# Mutating a nanobody against ribosomal protein uS8

A surface built largely from loops poses an awkward chemical problem. At this site on bacterial small ribosomal subunit protein uS8, leucines and aromatic rings lie among glycines, threonines and glutamates, so a binder has to cover greasy patches without stranding the polar groups beside them.

The target sequence: MAVHDTIGDFLTIIRNASAARKEKTVTQHSKMRLALLAILKDEGYIADYAEGQNDKGFKTLEITFKYVGSTPAITGIERHSTPGRRLYYGVREIPRVLGGLGVAILTTSKGVMRAREARENGIGGELVCKVW

The starting nanobody: DVQLVESGGGLVQAGGSLRLSCAASGFTSSKYIPYWGRQAPGKGREWVSGIHGVLGRTAYASSVKGRFTISRDNAKNTLYLQMNNLKPEDTALYYCARVLAGFGPGGKEYWGQGTQVTVSS

A model of the two together, with the target as the first chain:
């Protein structure tokens, strides 16, 4: 059994769950999704995440959303590079999100990282998403 | 209806300080992301500093980091920019802006008319 896993679907799940003010949601696991959640937690956009397994043995990711009062910590999250059109940036061309208030997340030769880390390493990459 | 009014600009010697204020009216939602921008004569607009309305984190352009401090007073709906150790290169029209959350950079933005800051050498 093949389980389809796309980043666009993942970001839509997060956007919809956060907008609906859900406390938690569970998604399919992938290395990319796990790496994105680690960045989202470290930047303060989600409260927590945890790896798990469903009753069919497939790995899962549980996301615990973060709110300040009734307002989601995620103001917006936007998919950029897609399977049909990849957006690559050199290190000096990496766009800033709201002047640095948000975070751009890239895939690079050294892994998934935020734009600040890519600049510190002197490397460019494919822009996956922006969050703010 | 929606209004942003900057104040606190003026003429100051290099090394001096100024504190800019931006009073907002007509905004009924915390879903706007406030920031300061500037425009030097003959140049495009430059993003200077912002504060995330929900997370409270701040960000600064590299040209001003360590010298400028953004803050806000939510009770007065006022945004501040404390500018220290001013340089002639900081001479510009400073304006405050608010970006409607959920649309990202380049979405719906509201700007004030600006306040002039002139730094003499």
């Amino acid at each position: 059994m093949a389980v389809h896993d796309t980043i666009g679907d993942f970001l839509t799940i997060i956007r919809n769950a956060s907008a609906a003010r859900k406390e938690k949601t569970v998604t399919q696991h992938s290395k990319m999704r796990l790496a994105l959640l680690a960045i989202l937690k470290d930047e303060g956009y989600i409260a927590d995440y945890a790896e798990g397994q469903n009753d069919k043995g497939f790995k899962t990711l549980e996301i615990t959303f973060k709110y300040v009062g009734s307002t989601p910590a995620i103001t917006g999250i936007e998919r950029h590079s897609t399977p049909g059109r990849r957006l690559y940036y050199g290190v000096r061309e990496i766009p800033r999100v709201l002047g640095g208030l948000g975070v751009a997340i890239l895939t690079t030769s050294k892994g998934v990282m935020r734009a600040r880390e890519a600049r510190e390493n002197g490397i460019g990459g494919e822009l996956v998403c922006k969050v703010w | 209806d929606v209004q942003l009014v900057e104040s606190g600009g003026g003429l100051v010697q290099a090394g001096g300080s100024l504190r800019l204020s931006c009073a907002a009216s007509g905004f009924t939602s915390s879903k706007y992301i406030p920031y300061w921008g500037r425009q030097a004569p003959g140049k495009g607009r430059e993003w200077v500093s912002g504060i995330h309305g929900v997370l409270g984190r701040t960000a600064y352009a590299s040209s001003v980091k360590g010298r400028f401090t953004i803050s806000r007073d939510n009770a007065k709906n006022t945004l501040y920019l404390q500018m220290n150790n001013l340089k002639p290169e900081d001479t510009a029209l400073y304006y405050c802006a608010r970006v409607l959350a959920g649309f990202g950079p380049g979405g719906k933005e509201y700007w004030g008319q600006g306040t002039q800051v002139t730094v003499s050498s």

Numbering runs sequentially along each chain and follows no antibody scheme. Nothing was measured experimentally: all structures and binding effects are computational predictions. Each variant was made from the running best and compared with it.

## G50D

G50D gave a worse predicted binder. The glycine, in the binder's CDR2 loop, had only grazed target L101, and the aspartate variant could not be placed reliably. A charged side chain was probably unwelcome so close to a leucine.

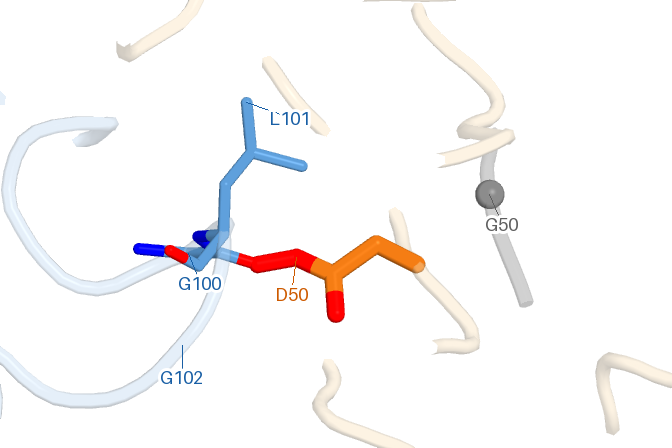
G50D near target G100, L101 and G102, with the old side chain gray, the new one orange and target residues blue. Throughout, dashed lines are the polar contacts of just the one model drawn; the description keeps to bonds found in a majority of the models.

## V54Y

What V54Y did was sharply reduce predicted binding. This CDR2 valine had rested against target V68 and T71, whereas tyrosine left no trustworthy model of the complex. Its large ring may have been too much for a spot that accommodated a compact, branched side chain.

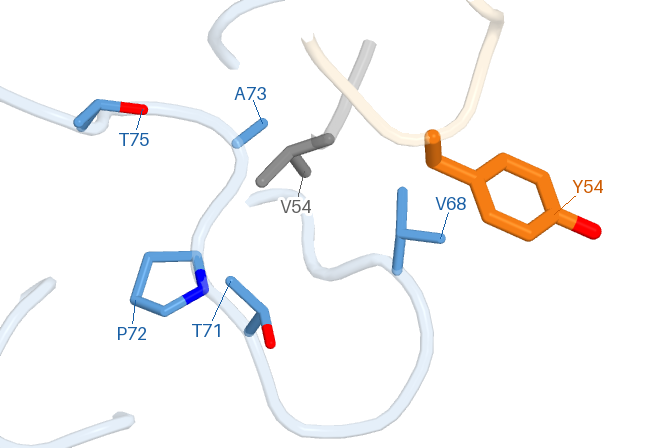
V54Y laid onto the earlier design's pose, with target V68, T71, P72, A73 and T75.

## R57M

With R57M in place, the modelled nanobody plausibly bound less well. In CDR2, the arginine had formed a salt bridge with target E43, hydrogen-bonded to the backbones of target E43 and L101, and met target Y45 through both packing and a hydrogen bond. The variant had no dependable binding geometry, perhaps because methionine lacks arginine's charge and hydrogen-bond donors.

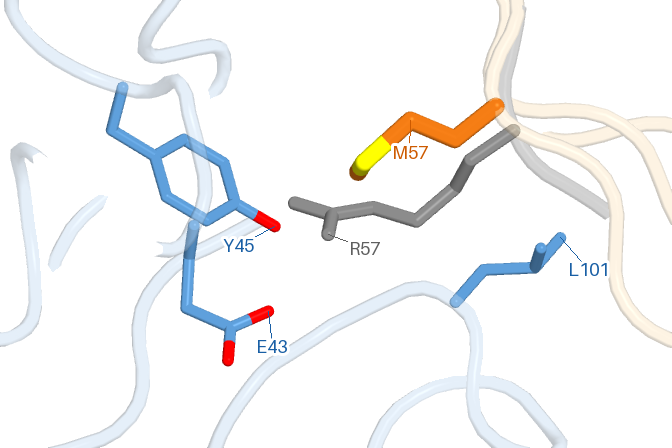
R57M with target E43, Y45 and L101.

## H52T

Once H52T was introduced, the nanobody became a weaker predicted binder. The CDR2 histidine had hydrogen-bonded to target T75 and leaned on target W132. The variant's placement was uncertain, but threonine may simply have been too short to do both jobs.

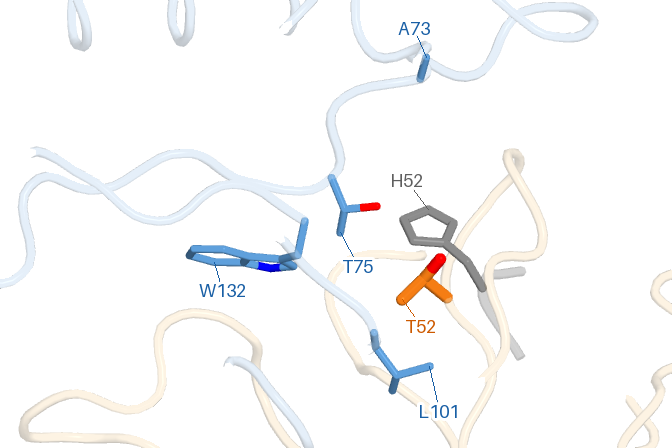
H52T with target A73, T75, L101 and W132.

## V54I

V54I kept the computed grip about as it was. Isoleucine retained valine's packing against target V68 and T71 and also reached target A73. There seemed to be room for an extra carbon but little reward for it, so the start remained the running best.

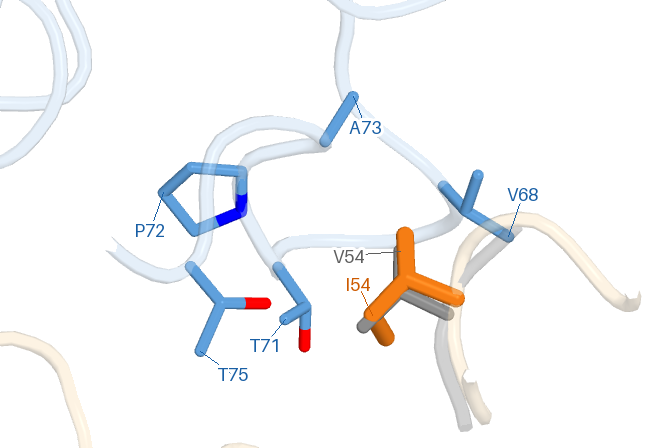
V54I with target V68, T71, P72, A73 and T75.

## V99L

V99L made a better predicted binder. Valine at this CDR3 position had no lasting contact with the target, while leucine packed against target L98. Leucine branches one carbon farther from the backbone, which probably let it close a hydrophobic gap. This variant became the running best.

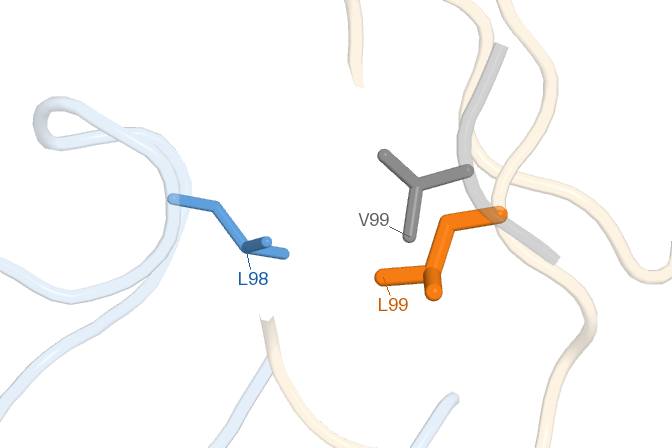
V99L with target L98.

## K31R

The effect of K31R was to boost predicted binding. Neither lysine nor arginine at this CDR1 position held a steady target contact. Elsewhere, binder H52 lost its hydrogen bond to target T75, and binder L55 its packing against target A73. The contacts did not explain the gain, but K31R was carried forward with V99L.

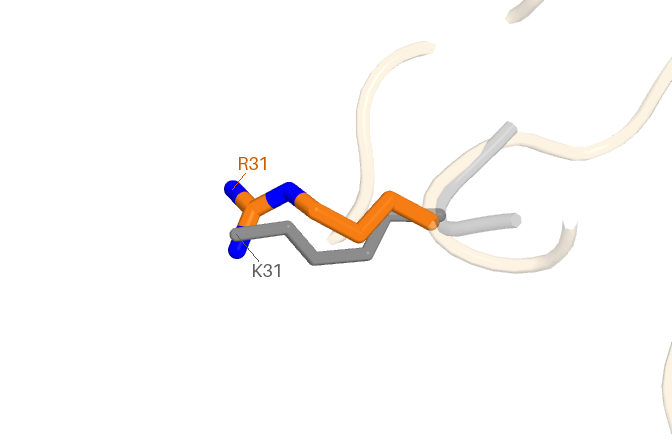
K31R, with no target residue close enough to be drawn.

## I51P

With I51P, the nanobody was expected to bind far worse. The CDR2 isoleucine had only brushed target L101, yet the proline variant found no convincing placement. Proline restricts the backbone and removes its amide hydrogen, so it may have distorted the segment supporting the loop's contact residues.

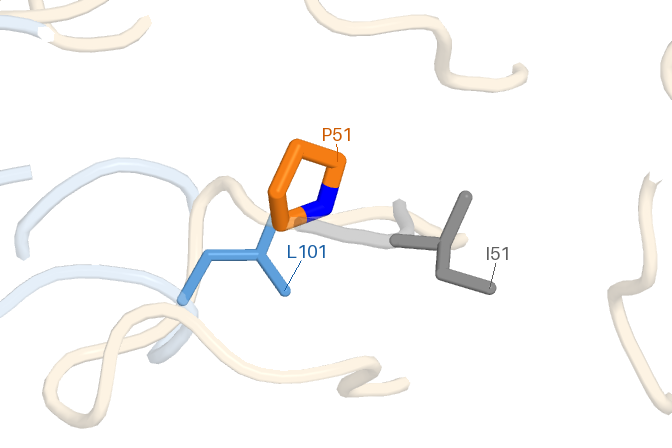
I51P laid onto the earlier design's pose, with target L101.

## F103M and G104I

Once F103M and G104I entered CDR3 together, the nanobody became a tighter predicted binder. Binder F103 had made a backbone hydrogen bond to target W132, which M103 only skimmed. Binder G104 had lightly touched target E78 and W132, whereas I104 packed against the glutamate, presumably along its nonpolar stem.

Binder R31 also gained a hydrogen bond to the backbone of target I74, and binder L99 reached target W132, although the backbone hydrogen bond between binder G102 and target T75 disappeared. This comparison could not divide the credit, and both mutations joined the running best.

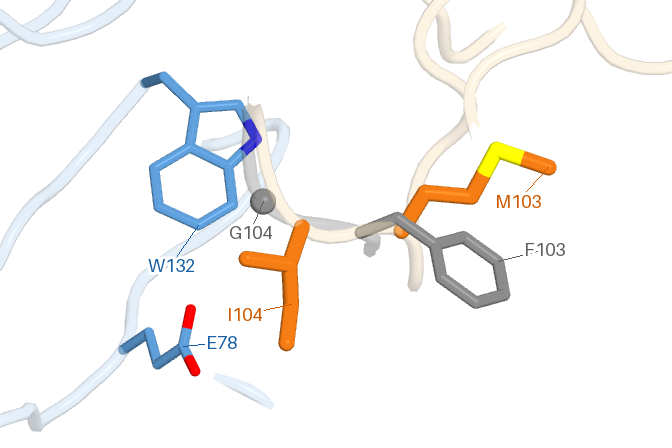
F103M and G104I with target E78 and W132.

## I104G

I104G greatly loosened the modelled grip. Packing against target E78 gave way to a faint touch on target W132. Binder R31 lost target P72 and I74, and binder I33 lost target T75, though binder A101 picked up contacts with target T75 and W132.

Because binder M103 stayed in place, this reversal isolated the value of I104 in that setting. Its side chain may have both supplied packing and steadied a loop that glycine left flexible. Isoleucine was retained.

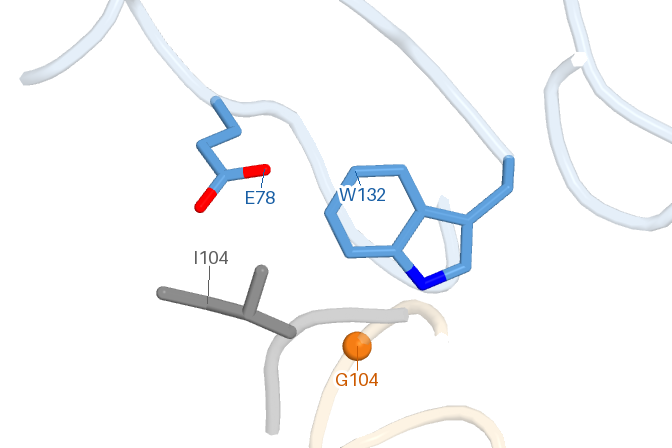
I104G with target E78 and W132.

## H52W

H52W produced a far worse predicted binder. By now the histidine lay in light contact with target Y45, A73, T75, L101 and W132, and tryptophan yielded no reliable complex. A double ring probably crowded those neighbours. Since the smaller threonine had also fared worse, histidine's size and shape appeared to suit the space.

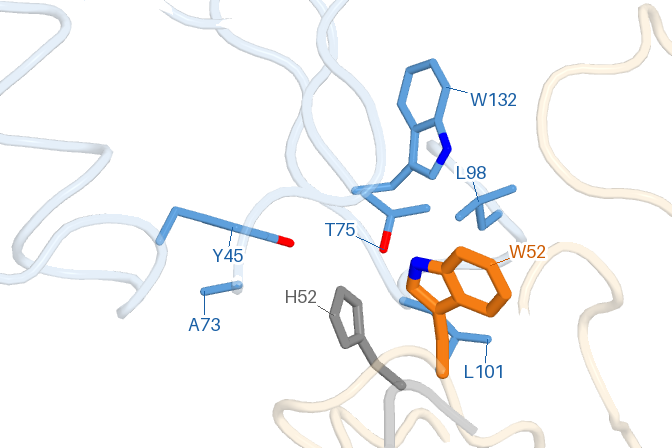
H52W with target Y45, A73, T75, L98, L101 and W132.

## L55F and P105Y

What L55F and P105Y did together was cut predicted binding steeply. Binder L55 in CDR2 had packed against target G44 and Y45, and binder P105 in CDR3 against target L98 and W132. The double mutant could not be positioned with confidence. Either aromatic ring might have been too bulky, or losing proline might have relaxed CDR3, but neither mutation was tested alone.

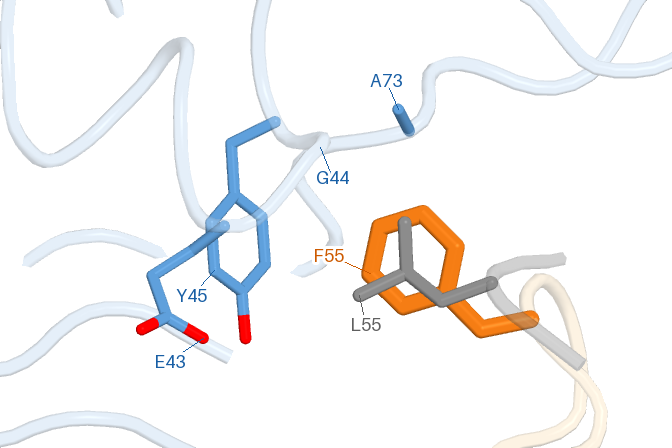
L55F with target E43, G44, Y45 and A73.

## L99V

With L99V in place, computed binding was far worse. Leucine had packed against target L98 and W132, and valine held neither. Binder R31 lost target P72 and I74, and binder W47 lost target L101. New packing of binder H52 on target W132 and binder A101 on target T75 did not compensate. The reversal supported the idea that leucine's reach mattered, and leucine stayed.

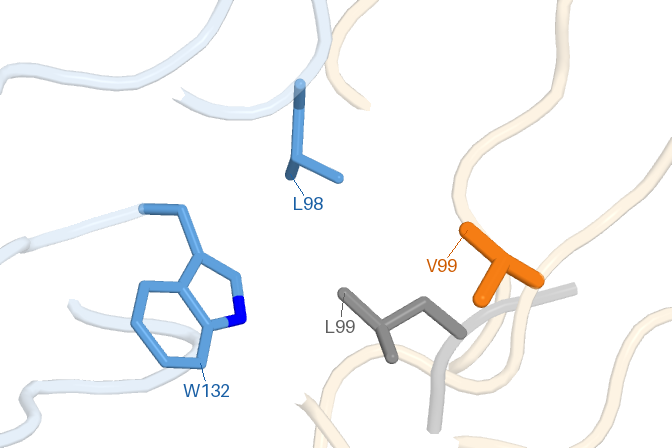
L99V with target L98 and W132.

## A101V

Once A101V was introduced into CDR3, the nanobody became a weaker predicted binder. Valine packed against target T75, which alanine had only grazed, and binder R57 gained a hydrogen bond to target Y45. However, binder R31 lost its hydrogen bond to the backbone of target I74. The added bulk may have bought local contact at the expense of the fit nearby.

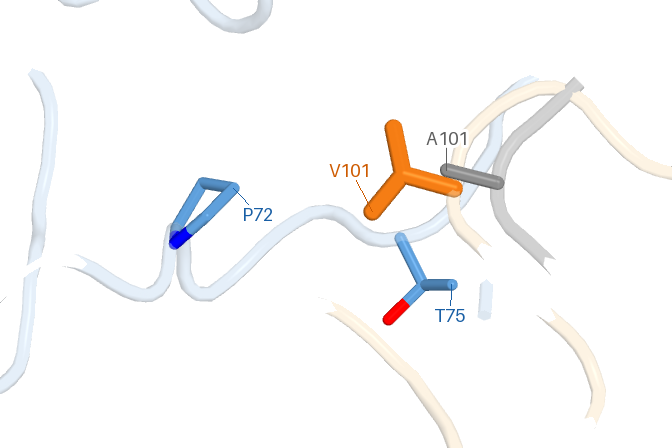
A101V with target P72 and T75.

## Y32L and A59M

Y32L and A59M together loosened the predicted grip considerably. In CDR1, binder Y32 had brushed target T75, while L32 made no stable contact. In CDR2, binder M59 packed against target G100 and L101, as alanine had.

Binder H52 and A101 gained packing on target W132, and binder L55 on target A73, but binder R31 lost target P72 and I74, and binder I33 lost target T75. The interface seemed to shift away from CDR1, though neither mutation could be singled out as the cause.

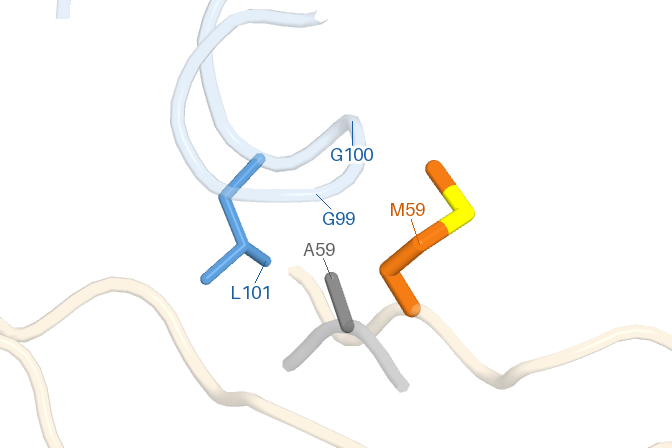
A59M with target G99, G100 and L101.

## I51N

I51N brought essentially no change in predicted binding. Asparagine, like isoleucine, only skimmed target L101, and binder R57 gained a hydrogen bond to target Y45. Tolerance of a polar replacement suggested that proline's problem here had been its backbone chemistry. The running best kept isoleucine.

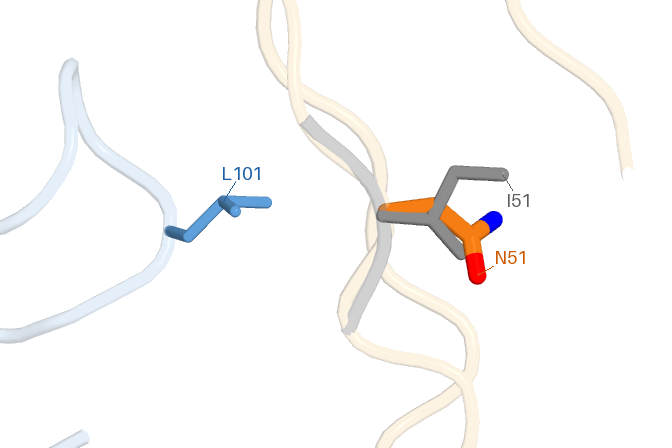
I51N with target L101.

## V54F

The effect of V54F was to reduce predicted binding. Valine had packed against target V68, T71 and A73. Phenylalanine exchanged target T71 for target K66 and Y67, while binder R57 gained a hydrogen bond to target Y45. A wider reach did not help. With tyrosine also disfavored and isoleucine tolerated, this position appeared to prefer branched aliphatic side chains to rings.

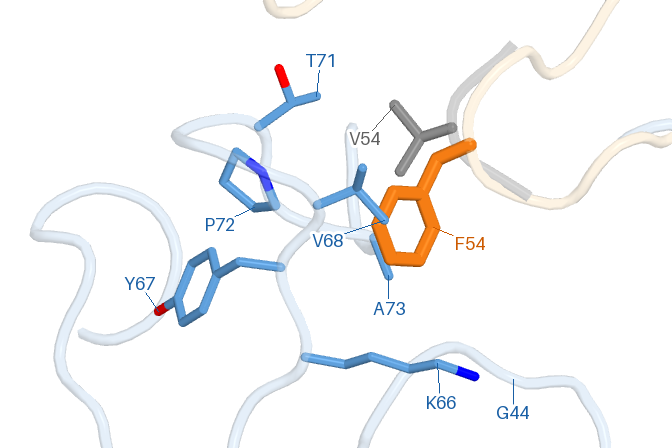
V54F with target K66, Y67, V68, T71 and A73.

## I104M

I104M left the computed grip about where it was. Methionine packed against target E78 just as isoleucine had. Set beside the glycine result, this suggested that a substantial nonpolar side chain mattered more than its exact shape. Isoleucine stayed.

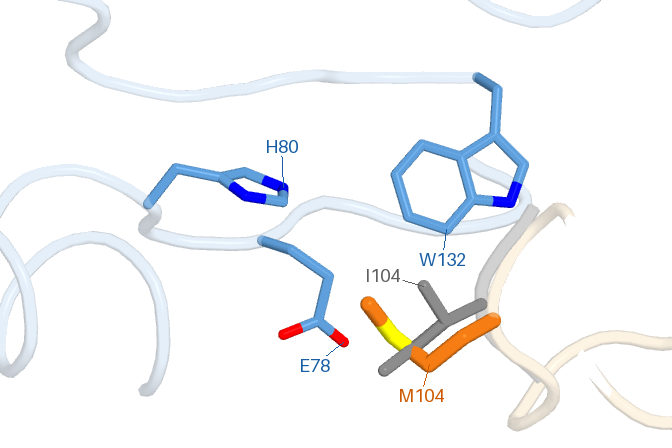
I104M with target E78, H80 and W132.

## The final design: K31R, V99L, F103M and G104I

The overall best design: DVQLVESGGGLVQAGGSLRLSCAASGFTSSRYIPYWGRQAPGKGREWVSGIHGVLGRTAYASSVKGRFTISRDNAKNTLYLQMNNLKPEDTALYYCARLLAGMIPGGKEYWGQGTQVTVSS

With these four mutations, the nanobody ranked far above the start in predicted binding, and its interface was modelled with moderate confidence.

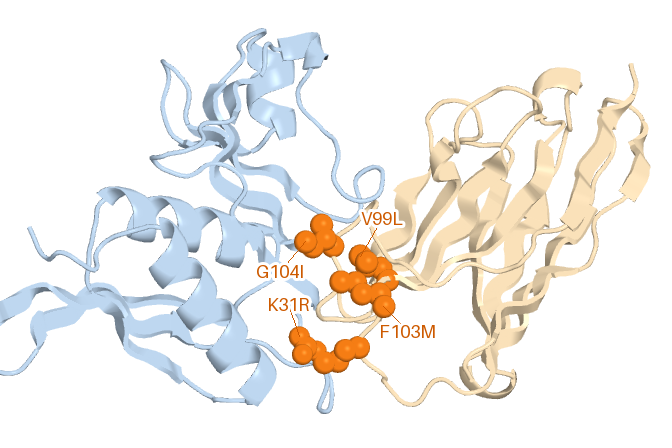
The whole final complex, with the target pale blue, the binder pale orange and side chains that differ from the start as orange spheres.

## What this target wants from a binder

The predictions favored nonpolar cover for target L98 and W132, supplied by binder I33, L99 and P105, with framework W47 and CDR2 A59 extending along the target loop to L101. Binder position 99 needed leucine's reach, and position 104 did well with isoleucine or methionine against target E78.

In the binder's CDR2, they favored histidine at 52 and valine or isoleucine at 54, while L55 covered target G44 and Y45. Arginines supplied the polar contacts: binder R57 paired with target E43, and binder R31 ended up hydrogen-bonded to the backbone of target I74, although its advantage had appeared before that contact did.

The binder changes to avoid, by these predictions, were aspartate at 50, proline at 51, threonine or tryptophan at 52, aromatic rings at 54, methionine at 57, valine at 99 or 101, and glycine at 104. L55F with P105Y and Y32L with A59M were disfavored as pairs. Overall, added bulk seemed most useful where it closed a gap, and tended to be neutral or costly where a side chain already fitted.